Researcher: The target is the ribosomal silencing factor RsfS from Aureispira.

Target sequence: MSNKNIAFQKNAPHPSVLNNLIIDAIQDNKGKDIALFDMRHLEEASSDFFIICSGNSKTQISGIIKNIEQRVYETLNIRPNHSEGQQANWMLVDYFSVIVHIFSREKRAFYNLDDLWSDAKITKYDDKD

Starting minibinder: MIKELIKLLKKIYKQIKKVSKKHKIKVSKLLKLIEMVLDGKVASFILYLIYRQLQNLEKRMKKRKLSDKEVKSLLKTMKKFYKVFEKEYMEK

The predicted pose of the binder on its target:
Amino acid sequence: MSNKNIAFQKNAPHPSVLNNLIIDAIQDNKGKDIALFDMRHLEEASSDFFIICSGNSKTQISGIIKNIEQRVYETLNIRPNHSEGQQANWMLVDYFSVIVHIFSREKRAFYNLDDLWSDAKITKYDDKD
Amino acid sequence: MIKELIKLLKKIYKQIKKVSKKHKIKVSKLLKLIEMVLDGKVASFILYLIYRQLQNLEKRMKKRKLSDKEVKSLLKTMKKFYKVFEKEYMEK
């Protein structure tokens, strides 16, 4: 009666599973201005993807990171290679193929990684709420 | 991470210097960037991103000689980040 097991095998988006899970986690914690940078065509790129988003407070940025790490581990059994940051300003989480950047709005504009990697194929995601 | 970054830079130093001369990108700006991060005056995520880019270049060096484009892209990225660091440093 249920098609879920068949749909799971048939429709698993292997190359994007990690990225979509991260983006979902960001959206659930009200991260804003979410953009995926696909850099796989750039031989000089350090990783295949960046995911960049904005947070409004230390508490929100911390919550976004915690949710990303929890959901990725629960679903994929993957821990980050590296994480660091200053929670009021910026955080990064490195999953090898994708590096997630969470900035305050001011620091995102100041550092402007969006422009630095403008040669990437950029996909923007809607904010929730 | 800083020790590994320096090790990687030494491995590709000859190509960095060669490409720097060709495209008038000064190696001294790279050294200044590292110094500013070590002094704690500028955000460390920039150095981490450079480190990740160097790791990828090192892996390619095991298989083939790096292209001038690959080294030029690294130097251009460092130059852009140096401008951001310089702006941050001068405001403090």
């Amino acid at each position: 009666m249920s098609n879920k097991n068949i749909a799971f095998q048939k429709n698993a988006p292997h190359p994007s599973v990690l990225n979509n899970l991260i983006i979902d986690a960001i959206q659930d914690n009200k991260g804003k201005d979410i953009a995926l940078f696909d850099m796989r065509h750039l031989e000089e790129a350090s990783s295949d993807f960046f995911i960049i988003c904005s947070g409004n407070s230390k508490t929100q940025i911390s919550g976004i990171i915690k949710n990303i790490e929890q959901r990725v581990y629960e679903t994929l059994n993957i821990r980050p290679n590296h994480s660091e940051g200053q929670q009021a300003n910026w955080m990064l989480v490195d999953y090898f193929s994708v590096i997630v950047h969470i900035f305050s709005r001011e620091k995102r504009a100041f550092y402007n990684l969006d422009d630095l990697w403008s040669d990437a194929k950029i996909t923007k995601y809607d904010d929730k709420d | 991470m800083i020790k590994e970054l320096i090790k990687l830079l030494k491995k590709i130093y000859k190509q960095i210097k060669k490409v720097s001369k060709k495209h008038k990108i000064k190696v001294s700006k790279l050294l200044k960037l590292i110094e500013m991060v070590l002094d704690g005056k500028v955000a460390s995520f920039i150095l981490y991103l450079i480190y990740r880019q160097l790791q990828n270049l090192e892996k390619r060096m095991k298989k083939r000689k790096l292209s001038d484009k690959e080294v030029k892209s690294l130097l251009k990225t460092m130059k852009k980040f140096y401008k951001v660091f310089e702006k941050e440093y001068m405001e403090k």

Modeller: All structures and binding effects discussed here are computed predictions, not measurements.

Researcher: The first mutant has K80R and K92R. Binder Lys80 rests on target Leu116, while binder Lys92 has no lasting contact. What happens?

Modeller: Predicted affinity is essentially unchanged, so the starting design remains the baseline. Arg80 keeps that contact and adds a salt bridge to target Asp115, to no apparent benefit. Arg92 stays free.

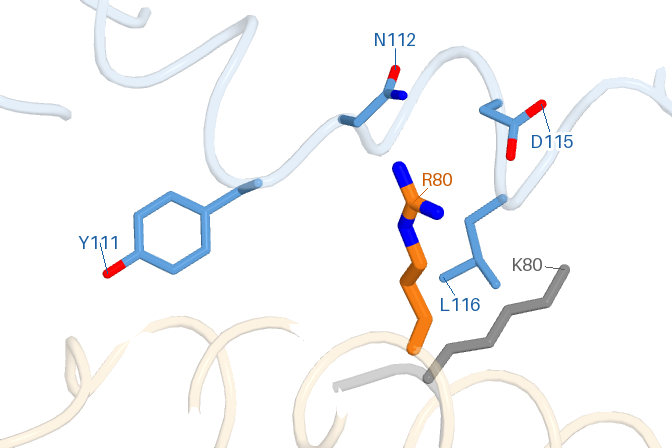
K80R near target Asp115 and Leu116, with the old side chain gray, the new one orange and target residues blue. Each close-up shows one of several predicted models, with close polar atoms joined by dashes; some don't hold up in repeat predictions, and the text doesn't count them.

Researcher: What about F45L with S73A? Binder Phe45 lies against target Trp90, Phe103, Tyr111 and Leu113, and binder Ser73 against target Glu44.

Modeller: It scores level with the baseline, which stays. Leu45 meets target Trp90 and Leu92, and Ala73 meets target Glu43. This hydrophobic patch seems not to require an aromatic partner.

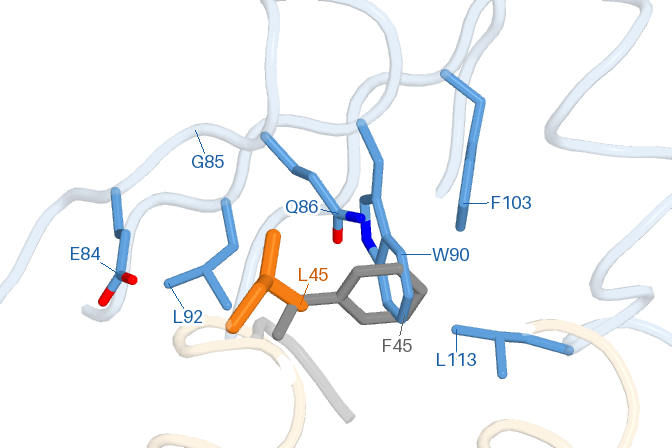
F45L with target Trp90, Leu92, Phe103 and Leu113.

Researcher: And L49V with R52T? Binder Leu49 touches target Phe50, Ile99 and His101. Binder Arg52 salt-bridges target Asp94, touches Ile99 and hydrogen-bonds to the backbone of Ser46 and Phe96.

Modeller: The modelled interaction gets weaker. Val49 loses steady contact, and Thr52 only grazes target Ser46. Both are probably too short.

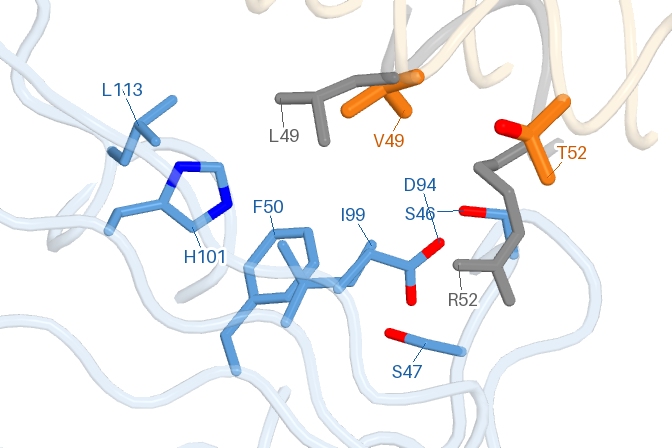
L49V and R52T with target Ser46, Phe50, Asp94 and Ile99.

Researcher: Suppose R52V replaces that arginine, alongside Y48M. Binder Tyr48 hydrogen-bonds to target Asn81 and Asp94 and lies against His82 and Leu92.

Modeller: That scores below the baseline. The binder shifts, with Met48 brushing target Leu92 and Val52 touching Ile99. Neither can hydrogen-bond through its side chain, so leaving target Asp94 without these partners is a likely cost.

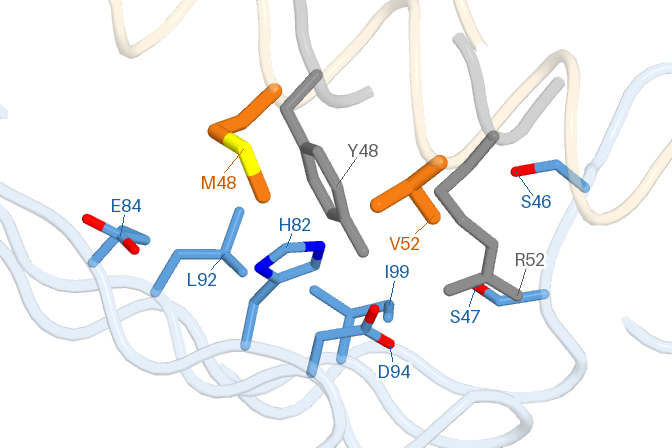
Y48M and R52V with target His82, Leu92, Asp94 and Ile99.

Researcher: How about R52Y, Q53W, S73Y and K87F? Besides the Arg52 and Ser73 contacts, this involves binder Gln53, bonded to target Glu44's backbone, and binder Lys87, against target Phe110.

Modeller: Predicted affinity is far lower. No reliable binding arrangement emerges, so contacts cannot explain it. Four new aromatic side chains may simply crowd the surface.

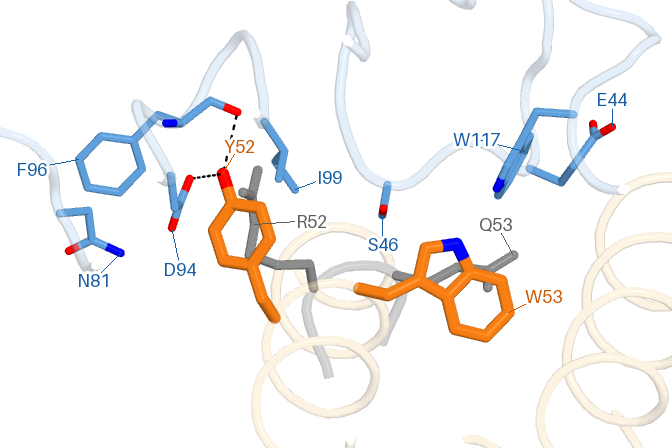
R52Y and Q53W with target Glu44, Ser46, Asp94 and Trp117.

Researcher: What does A43D do together with K80R? Binder Ala43 sits in a loop against target Tyr111, and Lys80 is on target Leu116.

Modeller: The modelled interaction gets much stronger, and this becomes the baseline. Asp43 hydrogen-bonds to target Trp90 and Tyr111 and salt-bridges Lys107, while Arg80 loses contact. The binder repositions, bringing its Lys26 and Val27 to target Glu44. Since K80R did little earlier, A43D is the likelier cause, offering a carboxylate to nearby hydrogen-bond donors.

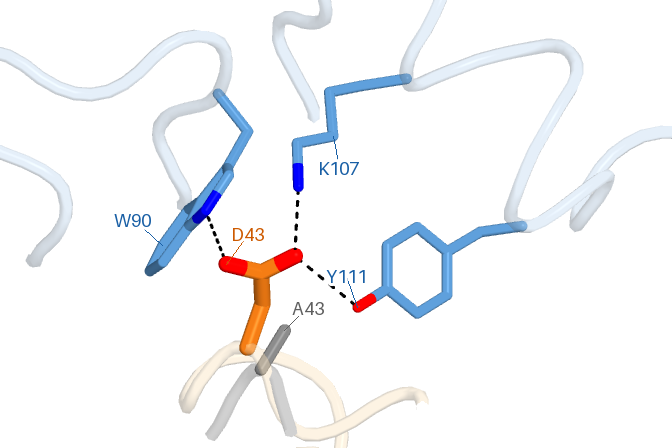
A43D with target Trp90, Lys107 and Tyr111.

Researcher: Take K32Y, S44Q, I46M and R60P. Binder Lys32 touches target Leu116, binder Ser44 hydrogen-bonds to target Glu84, and binder Ile46 touches target Tyr111. Binder Arg60 salt-bridges target Glu43 and hydrogen-bonds to its backbone.

Modeller: This mutant scores far below the baseline. Tyr32, Gln44 and Met46 keep their partners, but Pro60 has none. Proline is the main suspect, since it removes arginine's bonds and can distort the helix.

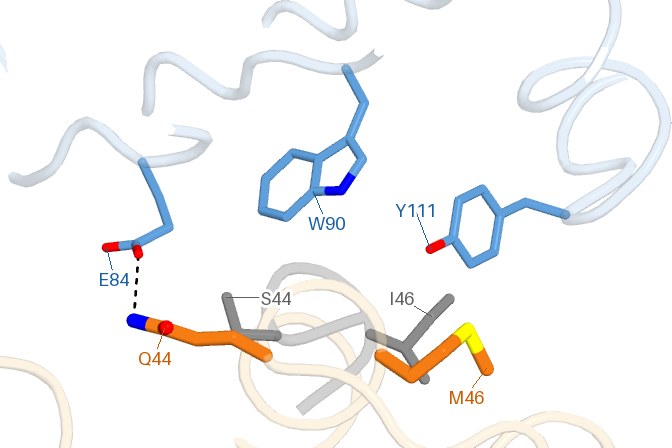
S44Q and I46M with target Glu84, Trp90 and Tyr111.

Researcher: And K29S, F45I, R52Y and R60Q? Binder Lys29 lies along target Glu44, Leu116 and Trp117 and salt-bridges Asp119. Binder Phe45 covers the target's Trp90 patch, while the two arginines hold target Asp94 and Glu43.

Modeller: Predicted affinity falls steeply. Ile45 still packs around target Trp90, but Ser29, Tyr52 and Gln60 all lose their salt bridges, and the last two also lose hydrogen bonds to the target backbone. These polar losses together probably explain it.

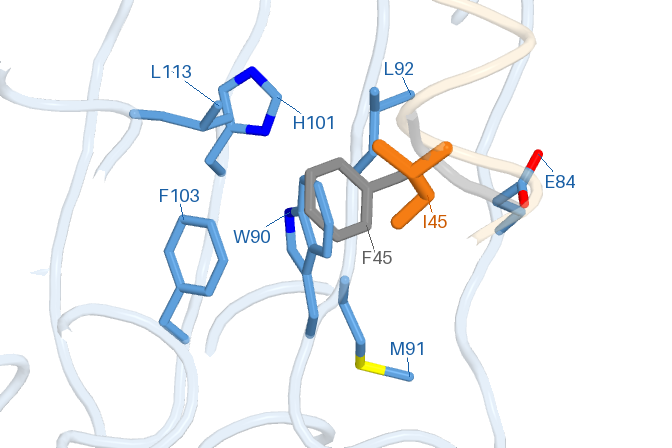
F45I with target Glu84, Trp90, Met91 and Leu92.

Researcher: What of S28N, F45V, Q53I and K87W? Binder Ser28 hydrogen-bonds to target Glu44, and Phe45 occupies the same patch. Binder Gln53 bonds to target Glu44 and Ser46 and touches Trp117. Binder Lys87 is now free.

Modeller: Predicted affinity is higher, and all four changes enter the baseline. Asn28 keeps a backbone bond to target Glu44, Val45 meets target Glu84, Trp90 and Leu92, and Ile53 rests on target Trp117. Trp87 finds no partner, and binder Asp43 leaves target Trp90. Compact hydrophobic side chains may fit more snugly, though no single change can be credited.

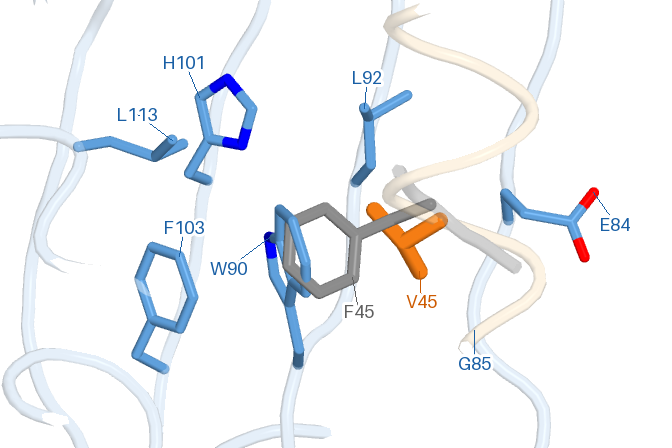
F45V with target Glu84, Trp90, Leu92 and Phe103.

Researcher: How does L49I with Y89E compare? Binder Leu49 now touches target Trp90, Leu92 and His101, while binder Tyr89 skims target His82, Glu84 and Gln86.

Modeller: The modelled interaction holds steady, and neither change is kept. Ile49 preserves leucine's contacts. Glu89 hydrogen-bonds to target His82 but sits near negatively charged Glu84, and those effects may cancel.

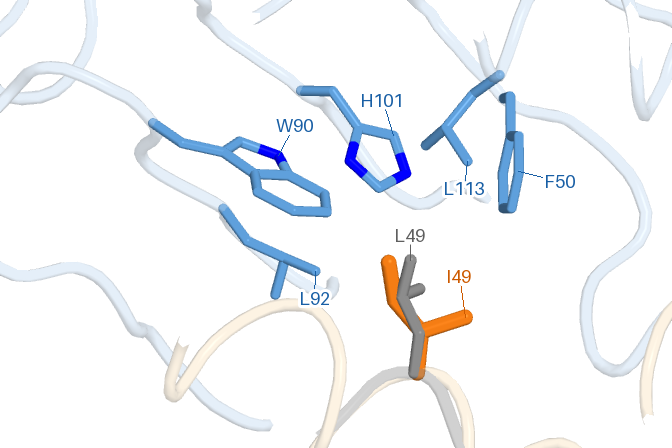
L49I with target Trp90, Leu92 and His101.

Researcher: Consider S44G and R60D, where binder Ser44 bonds to target Glu84 and binder Arg60 to target Glu43.

Modeller: The pair scores below the baseline. Gly44 loses the hydrogen bond and Asp60 loses contact, while binder Asn56 gives up bonds to the target backbone. Aspartate is probably ill suited to facing target Glu43 and Glu44, and glycine may also loosen the helix.

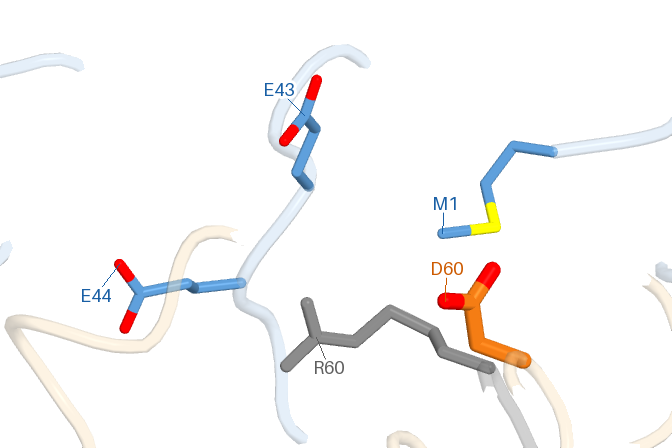
R60D with target Glu43 and Glu44.

Researcher: What about D43W and I53T? Binder Asp43 now only brushes target Tyr111, and binder Ile53 rests on target Trp117.

Modeller: The modelled interaction is much weaker. Trp43 stacks against target Trp90 and Tyr111, and Thr53 trades Trp117 for a hydrogen bond to target Ser46. The binder shifts, pulling its residues 26, 28 and 29 off target Glu44. Added bulk or lost hydrophobic contact could be responsible.

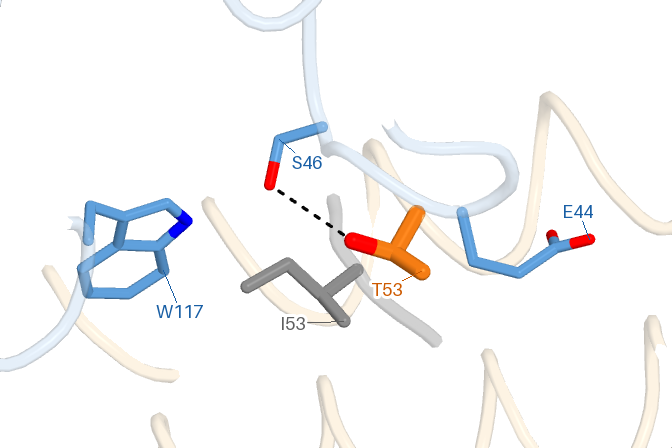
I53T with target Glu44, Ser46 and Trp117.

Researcher: And L33M with R60N? Binder Leu33 touches target Leu116, and Arg60 has its salt bridge and backbone bond to target Glu43.

Modeller: Predicted affinity is about the same, so the baseline stands. Met33 keeps its contact. Asn60 loses the salt bridge yet keeps the hydrogen bond to the target backbone, which suggests that this bond matters more than positive charge.

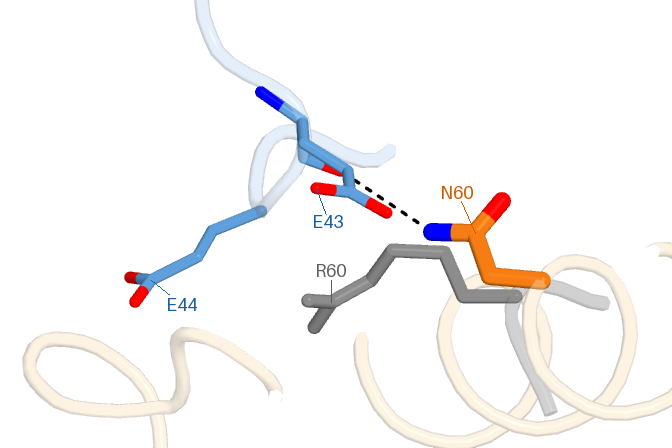
R60N with target Glu43 and Glu44.

Researcher: Suppose L49Y joins I53K. Binder Leu49 lies on target Trp90, Leu92 and His101, and binder Ile53 on target Trp117.

Modeller: It scores far below the baseline. Tyr49 reaches target Phe50, Ile99 and Trp117 instead, and Lys53 bonds to target Glu44's backbone. Binder Asn56 and Arg60 lose bonds to that same loop, so the larger side chains may be disturbing their helix's fit.

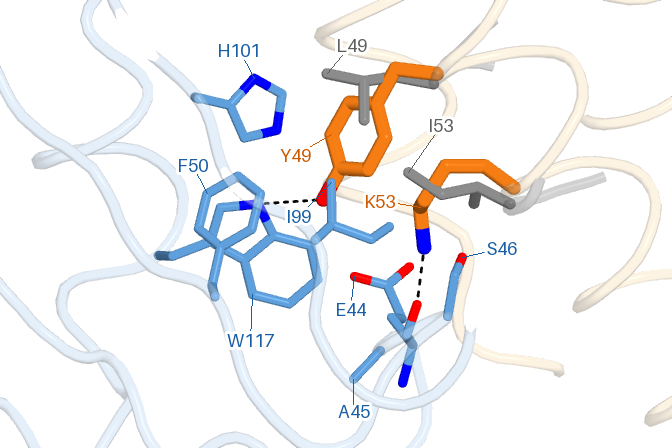
L49Y and I53K with target Glu44, Phe50, Ile99 and Trp117.

Researcher: How do K41R and R60L fare? Binder Lys41 hydrogen-bonds to target Phe110's backbone and touches Tyr111, while Arg60 holds target Glu43.

Modeller: Predicted affinity is much lower. Arg41 loses contact, Leu60 merely leans on target Glu43, and the binder moves. Two hydrogen bonds to the target backbone vanish, and either could matter.

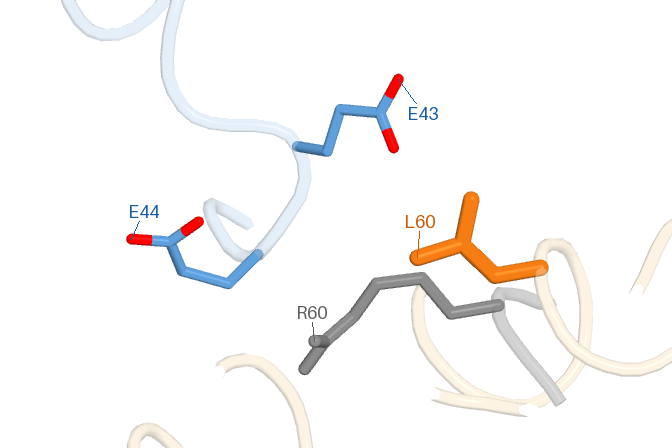
R60L with target Glu43 and Glu44.

Researcher: What happens with K29V, Y48F, R52H and M90A? Binder Lys29 salt-bridges target Asp119, binder Tyr48 and Arg52 bond to target Asp94, and binder Met90 touches target His82.

Modeller: The modelled interaction weakens sharply. Without a dependable predicted arrangement, there are no new contacts to read. Removing the groups that pair with both target aspartates is a plausible cause.

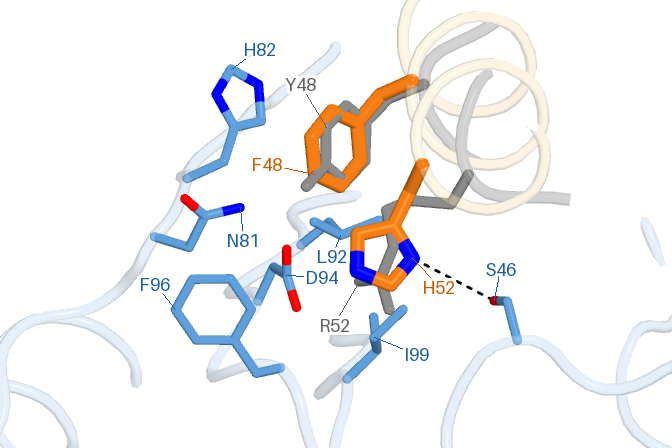
Y48F and R52H with target His82, Leu92, Asp94 and Phe96.

Researcher: And V27A, I50V, R60I and M90K? Binder Val27 grazes target Glu44 and binder Ile50 has no steady partner. Binder Arg60 and Met90 meet target Glu43 and His82, respectively.

Modeller: This mutant scores far below the baseline. Ala27, Val50 and Lys90 make no lasting contact, and Ile60 hardly reaches target Glu43. Losing the bond to that backbone again seems costly, although the other changes may contribute.

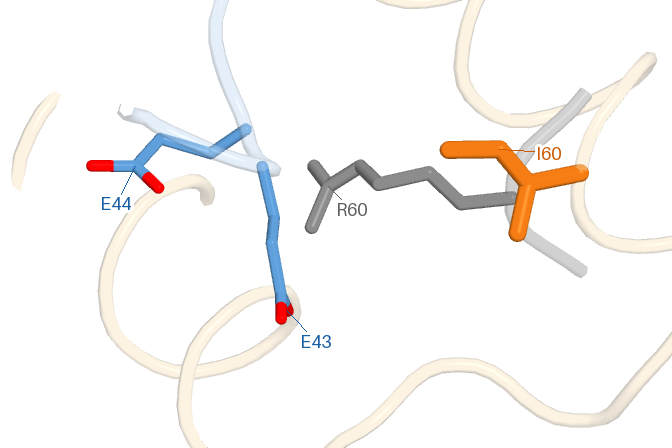
R60I with target Glu43 and Glu44.

Researcher: Which design is best overall?

Modeller: The one carrying S28N, A43D, F45V, Q53I, K80R and K87W. Its predicted affinity is far higher than the starting design's, and its interface is modelled with confidence.

Final sequence: MIKELIKLLKKIYKQIKKVSKKHKIKVNKLLKLIEMVLDGKVDSVILYLIYRILQNLEKRMKKRKLSDKEVKSLLKTMKRFYKVFEWEYMEK

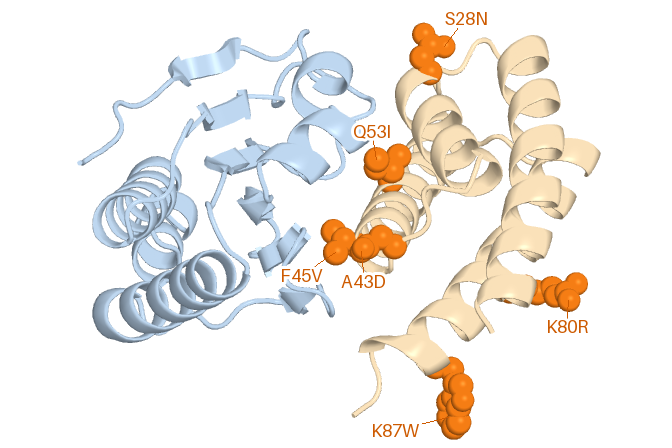
The whole final complex, with the target pale blue, the binder pale orange and changed side chains as orange spheres.

Researcher: What does this target want from a binder?

Modeller: The predictions favor hydrophobic packing bordered by well-placed polar bonds. Against the target strands around Trp90 and Leu92, they favor a compact side chain such as valine at binder position 45, and leucine or isoleucine at 49. Binder Ile53 covers target Trp117, while binder Lys32 and Leu33 cover target Leu116.

For polar contacts, they favor binder Tyr48 and Arg52 at target Asp94, binder Lys29 at target Asp119, binder Ser44 at target Glu84 and binder Lys41 at target Phe110. The target's acidic Glu43–Glu44 loop takes hydrogen bonds from binder residues 28, 29, 56 and 60, with arginine or asparagine serving at 60. Aspartate is favored at binder position 43, although its early contacts fade.

The predictions argue against replacing Arg52, putting acidic, hydrophobic or proline residues at 60, and placing bulky aromatics at 43, 49 or 53. Every mutant combines changes, so each preference remains an inference.